# Mutations in a minibinder against *Deinococcus* 8-oxo-dGTP diphosphatase

The target was 8-oxo-dGTP diphosphatase from *Deinococcus*.

Target sequence: MTATFYLIVWLVVQDESGRVLLGRRDGTGYMSGLWGLPGGRVERGEALMSAAVREVQEELGLRVEPDSLRPLGVSRFDIDGMQGTDFLFLTHVWAGAPTPLDHTSEVGWFAPNALPGDCLPWLPDVLEAHLTRGAWLTEQLDGVAGVRILSP

Starting binder sequence: QTLKEIFDELFGEPVKKLLDIIDAAEEVNEAMEEAGGEDPELKEEMEELEEEYDEVMEEYAEAGEKFQELEAQQ

Backbone model:
């Protein structure tokens, strides 16, 4: 009997060939064992871009300047009794080598149109909408197939 | 004006509202657990927070359209 609103950031780290960096989730409460973007819940008092920078450093060991981030938009979700907002950011600039650290067992680079089959179920559609098509606002709802684009 | 400055100008207030809603929902959930899970006043409070969340999402849609307009002008 609880309703929780999640505020989450995800960071797309994209190389010059267009591949995106994923980590395989490990020991997480949410979909452990699947490939996903670096990211997580925004902490109290924390700016969104600061959260994205913190998460990618903690999980993958990369150093990213907040000023290098470009917002990719927002994906609202209300699925399986969990609702919240995913804020998506993009960077092409980082220091360090991707390393599986906190709650991460592997790292890998993937073309956004050829993601591993064992990735977060929503990730292919969200990347297609926000990264490839440039959509700003999408929804992920129970009983609706895919990701609904509300503001291209 | 930088993309970060444009983002902060358009989304600062909606983000703050969203964080306030999350804090309030956590307080309601804690009170509901103490009350054994079925308190009509707490359920009404949660419904009001859900309405506020929906309103913030409408604000995000409008801000996103404005952001895209300003970005395209650069």

All structures and binding outcomes described here were computational predictions, not measurements.

## E50Q

With E50Q, the binder was predicted to hold the target far more firmly. In the binder's second helix, Glu50 had rested against target Phe5. Gln50 kept that contact and added a hydrogen bond to target Gln83, while binder Phe11 gained contact with target Phe87. A neutral amide, able to both donate and accept hydrogen bonds, probably suited this partly aromatic site better than a carboxylate. The mutant became the best design so far.

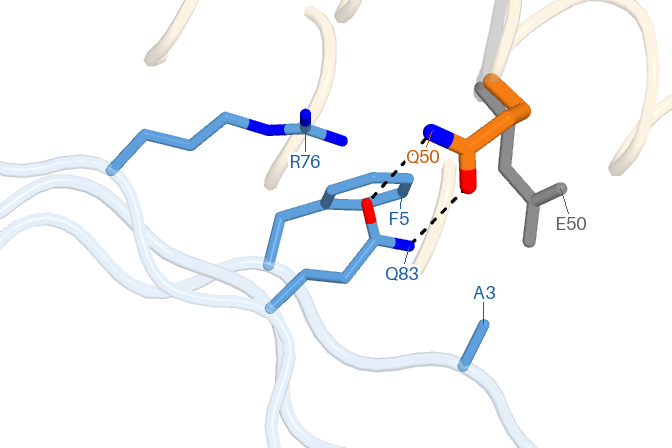
E50Q near target Phe5, Arg76 and Gln83, with the old side chain gray, the new one orange and target residues blue. Only one of the repeated predictions is pictured each time, with dashes for its possible hydrogen bonds; some don't hold up in repeat predictions, and the text doesn't count them.

## E30K

The E30K mutant was expected to bind about as well as the best design so far. Neither glutamate nor lysine at this first-helix position made steady contact with the target, which probably explains the indifference to charge reversal. Glu30 was retained.

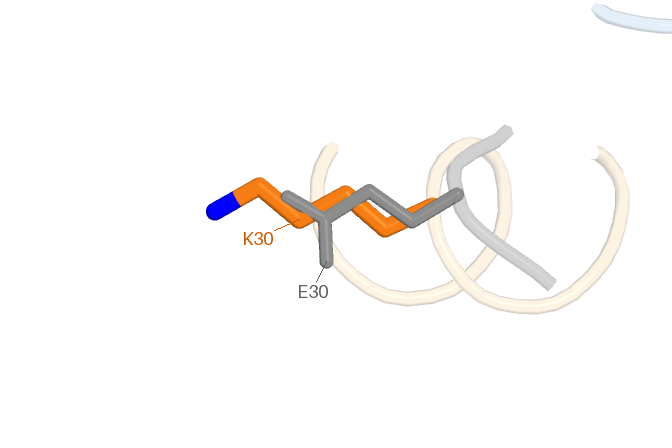
E30K, with no target residue close enough to be drawn.

## L3K and A61E

Predicted binding after L3K and A61E was far worse. Binder Leu3 had no steady target contact, whereas Lys3 brought a positive charge near target Arg70. Binder Ala61 had only grazed target Leu137, and Glu61 pressed against both Leu137 and Ser151. Charge repulsion or a carboxylate beside a hydrophobic residue could have been responsible, and neither mutation was kept.

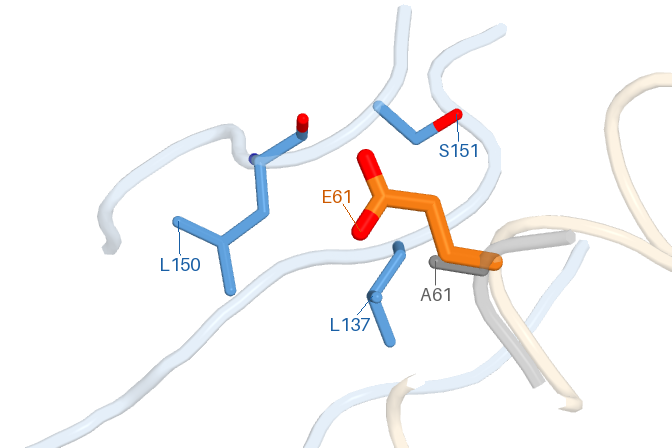
A61E beside target Leu137, Leu150 and Ser151.

## L19F

According to the model, L19F lowered binding. Leu19, in the binder's first helix, had touched target Leu7, and the larger ring also reached target Val42, Glu43 and Arg44. However, binder Phe7 and Phe11 both lost contact with target Phe87, suggesting that local bulk disturbed packing further along the helix. Leu19 stayed.

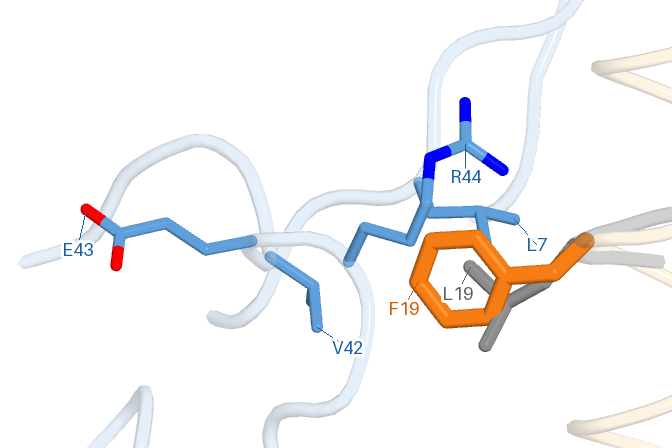
L19F among target Leu7, Val42, Glu43 and Arg44.

## I21L

With I21L, the binder was predicted to grip the target less firmly. Binder Ile21 had lain against target Phe5, which leucine only brushed, and binder Tyr60 lost its backbone hydrogen bond to target Trp136. Since the two side chains are isomers, shape seemed to matter more than size. The mutation was discarded.

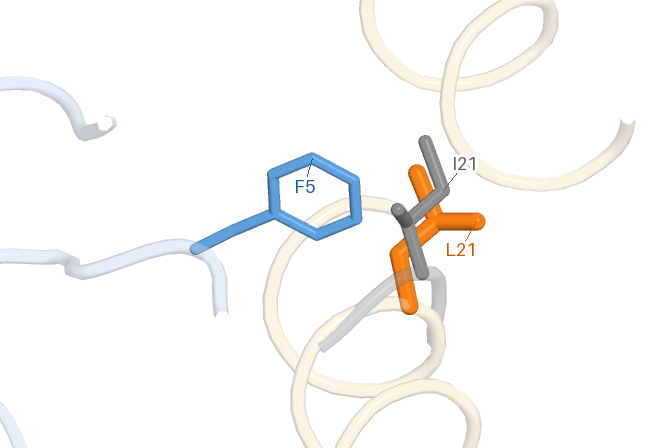
I21L next to target Phe5.

## K43M

The K43M mutant was expected to bind more weakly than the best design so far and was set aside. Neither side chain at this second-helix position touched the target steadily, so the contacts did not explain the result.

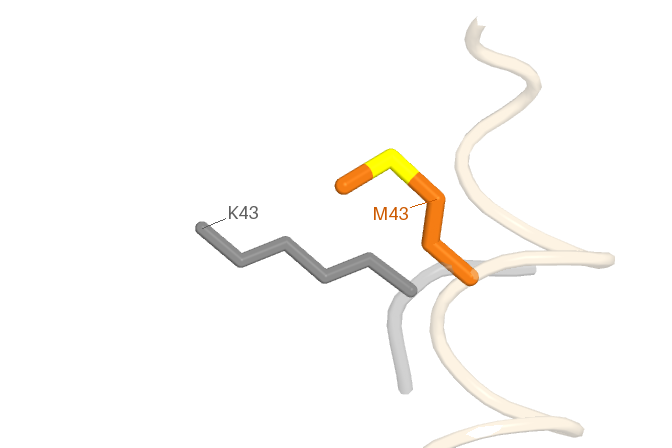
K43M, with no target residue near enough to appear.

## L49A and Q50R

Computed binding after L49A and Q50R was far poorer. Binder residue 49 only skimmed target Phe5, whether leucine or alanine. Binder Arg50 still met Phe5, but lost the hydrogen bond to target Gln83 and placed a like charge near target Arg76. Repulsion was a plausible cause, although shortening Leu49 may have contributed. Both mutations were dropped.

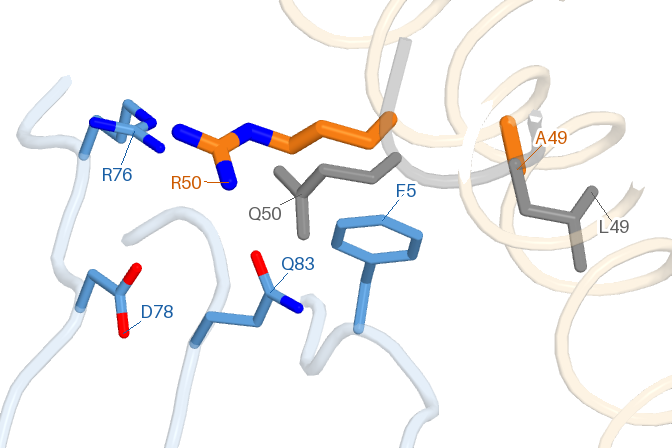
Q50R and L49A near target Phe5, Arg76, Asp78 and Gln83.

## I21V and I22L

In the model, I21V with I22L reduced binding sharply. Both binder positions stayed against target Phe5, and Leu22 also reached target Tyr6, but binder Phe11 and Tyr60 parted from target Phe87 and Thr85, respectively. Reshaping these neighboring side chains may have shifted how the helices sat on the target's strands. Both isoleucines were retained.

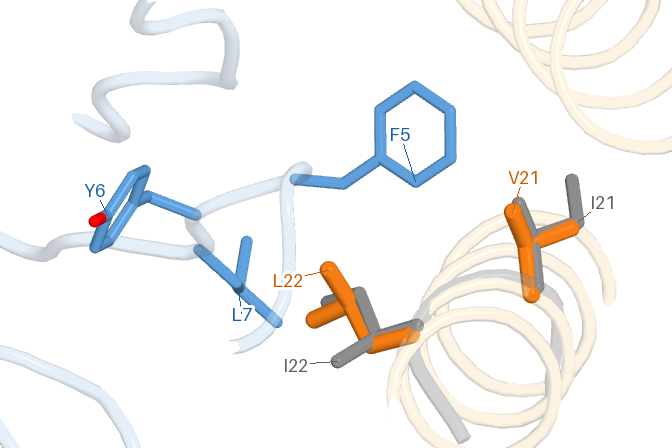
I22L and I21V beside target Phe5, Tyr6 and Leu7.

## I22K and Q50N

With I22K and Q50N, the binder was predicted to hold the target far less firmly, and the pair was rejected. Binder Ile22 and Gln50 had both touched target Phe5, with Gln50 also bonding to target Gln83. The mutant could not be placed reliably, so its contacts were unknown. A charge on a hydrophobic patch and an amide with shorter reach were both possible causes.

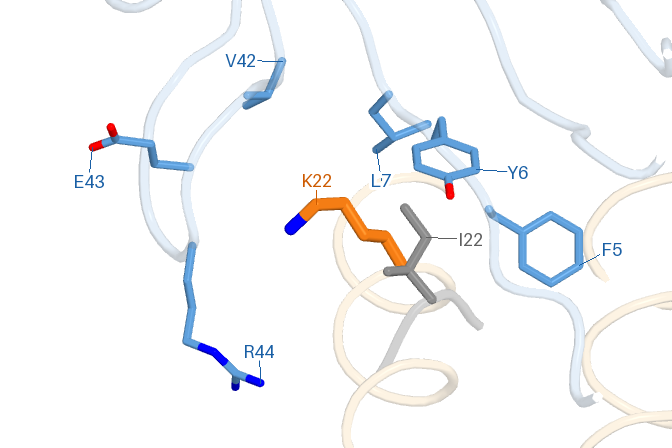
I22K with target Phe5, Tyr6, Leu7 and Arg44.

## D23L and N29G

The mutant carrying D23L and N29G was expected to bind much more weakly. Binder Asp23 had formed a salt bridge with target Arg44, which leucine merely leaned against. Binder Asn29 had touched target Thr2 and hydrogen-bonded to the backbone of Ala3, whereas glycine made no steady contact and may also have loosened the helix. Either polar loss could have mattered, and neither mutation was kept.

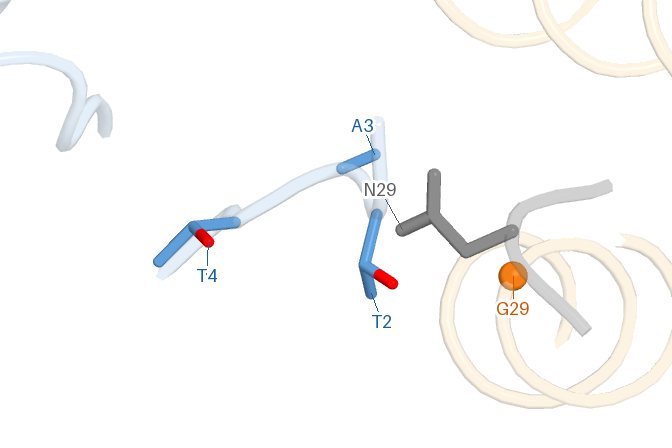
N29G near target Thr2, Ala3 and Thr4.

## A25S and M57I

Predicted binding after A25S and M57I was better. Each new binder residue kept its predecessor's partner, Ser25 against target Phe5 and Ile57 against target Arg76. Binder Tyr60 gained contact with target Val74 and a hydrogen bond to Thr85, while binder Tyr53 lost its own bond to Thr85. The stiffer isoleucine may have reseated the second helix, but the mutations were not tested separately. Both joined E50Q in the best design so far.

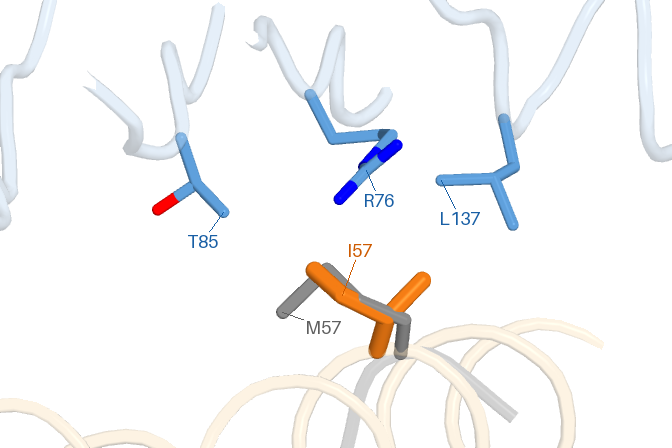
M57I among target Arg76, Thr85 and Leu137.

## Q68N

According to the model, Q68N lowered binding substantially. Near the end of the binder's second helix, Gln68 had hydrogen-bonded to the backbone of target Pro152. Asparagine, one methylene shorter, made no steady contact, probably for lack of reach, although this alone may not account for so large a change. Gln68 stayed.

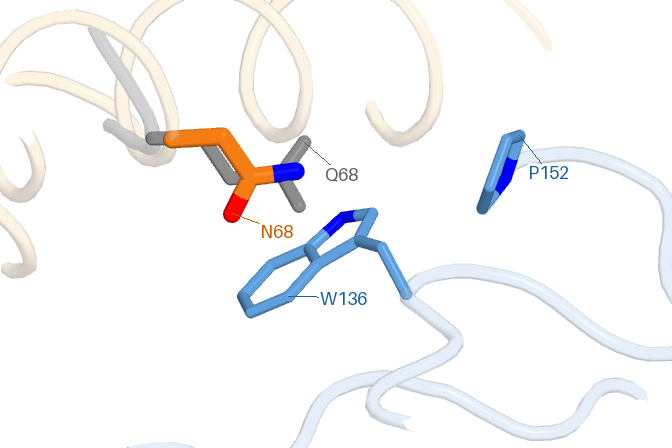
Q68N near target Trp136 and Pro152.

## L3Q

With L3Q, the binder was predicted to hold the target much less firmly. In the best design so far, binder Leu3 now rested on target Arg70 and Pro71. Glutamine kept only Arg70, and binder Phe11 lost target Phe87. Together with the earlier lysine mutant, this suggested a preference for a nonpolar side chain here. Leu3 was retained.

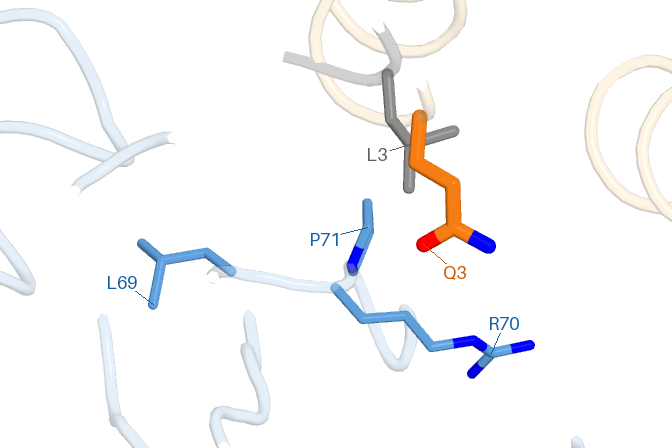
L3Q beside target Leu69, Arg70 and Pro71.

## D23Q

The D23Q mutant was expected to show weaker binding and was not adopted. The salt bridge from binder Asp23 to target Arg44 became a neutral hydrogen bond. As the earlier leucine mutant had also hinted, this arginine appeared to favor a negatively charged partner.

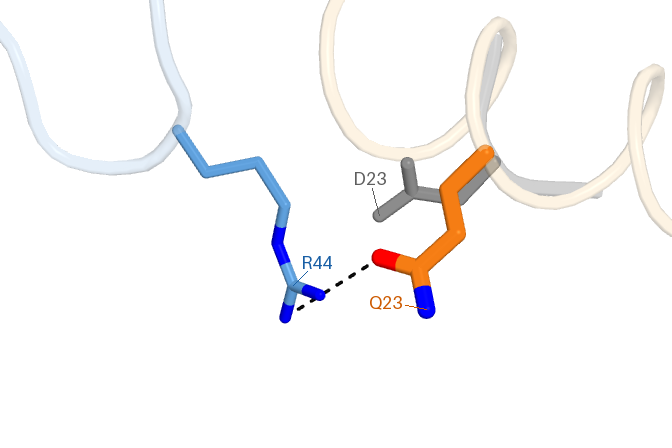
D23Q next to target Arg44.

## L19F and E71R

Computed binding after L19F and E71R was worse. Binder Phe19 again extended from target Leu7 to Val42, Glu43 and Arg44, this time with a backbone hydrogen bond to Arg44. Binder Arg71 replaced a salt bridge to target Arg70 with a like-charge approach. Repulsion probably did not help, but L19F alone had already lowered predicted binding, so the cost of E71R remained uncertain. Neither was kept.

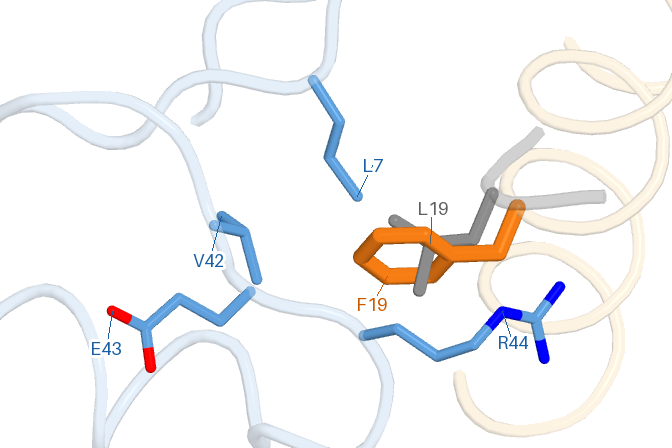
L19F with target Leu7, Val42, Glu43 and Arg44.

## F7W

In the model, F7W caused a steep fall in binding. Binder Phe7 had nestled among target Leu48, Met49, Pro71, Phe87 and Phe89. Tryptophan lost Leu48 and Phe87, and binder Phe11 also lost that phenylalanine. The indole was probably too large to settle into this hydrophobic pocket, and Phe7 was retained.

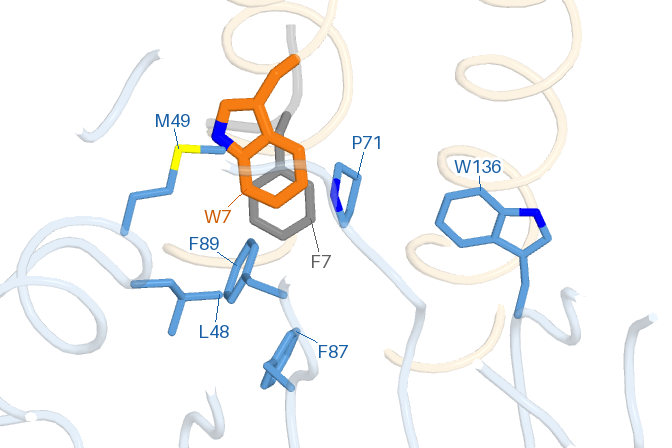
F7W among target Leu48, Met49, Pro71, Phe87 and Phe89.

## L18H

With L18H, the binder was predicted to hold the target more firmly. Binder Leu18 had touched target Leu7 and Thr85. Histidine lay against target Leu7 and Phe5 and hydrogen-bonded to the Phe5 backbone, probably satisfying a polar group that leucine could not. Elsewhere, binder Asp54 gained a salt bridge to target Arg76, and Tyr53 replaced Tyr60 in bonding to target Thr85. Binder Gln68 lost its bond to target Pro152, which was therefore apparently dispensable. The mutation was carried forward.

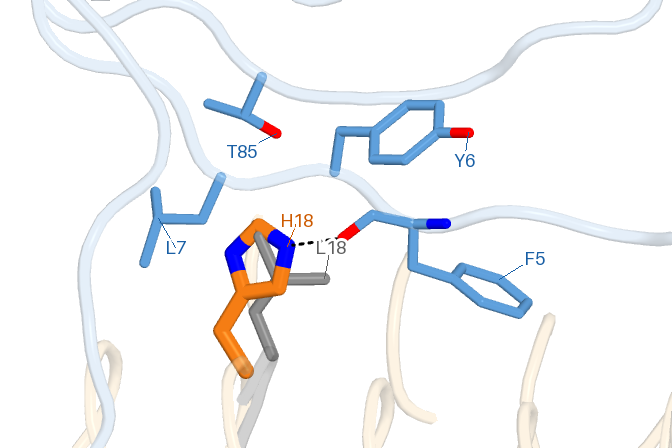
L18H among target Phe5, Tyr6, Leu7 and Thr85.

## The final design and the target's preferences

The best design overall combined L18H, A25S, E50Q and M57I. Its modelled interface was confident, and it was predicted to bind far better than the starting design.

Final binder sequence: QTLKEIFDELFGEPVKKHLDIIDASEEVNEAMEEAGGEDPELKEEMEELQEEYDEVIEEYAEAGEKFQELEAQQ

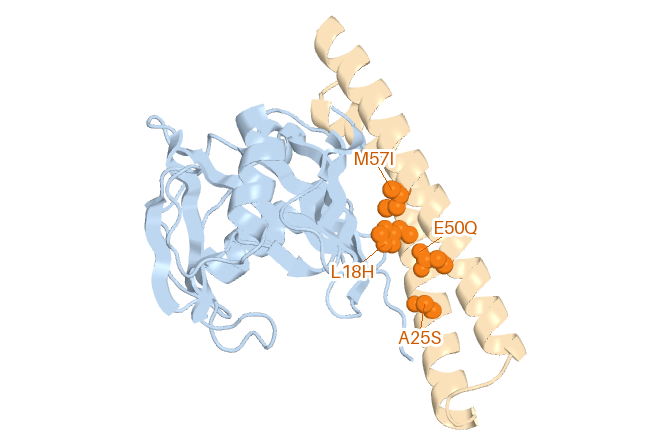
The final complex, with the target pale blue, the binder pale orange and the side chains that differ from the start as orange spheres.

The predictions favored closely fitted hydrophobic side chains along the binder's first helix: Phe7 in the pocket around target Leu48 and Phe89, Leu19 on target Leu7, and Ile21 and Ile22 on target Phe5. Binder Phe11 covered target Phe87, a contact lost in many mutants predicted to bind more weakly. Tyr53 and Tyr60 lay across the target's strands in the final model, although neither was mutated.

Among polar groups, the predictions favored histidine at binder position 18 for the backbone of target Phe5, glutamine at 50 for target Gln83, and an acid at 23 for target Arg44. Binder Asp54 and Glu71 likewise paired with target Arg76 and Arg70, and Asn29 with the Ala3 backbone, although their separate contributions were not established. Ser25 and Ile57 were supported only as a pair, and Leu3, Lys43 and Gln68 fared better than their replacements.

The predictions argued against larger rings at binder positions 7 and 19, reshaping the isoleucines on target Phe5, and shortening the amides at 29, 50 and 68, although only Q68N was tested alone among those truncations. Positive charge near target Arg70 or Arg76 also appeared best avoided, as every combination that introduced it lowered predicted binding.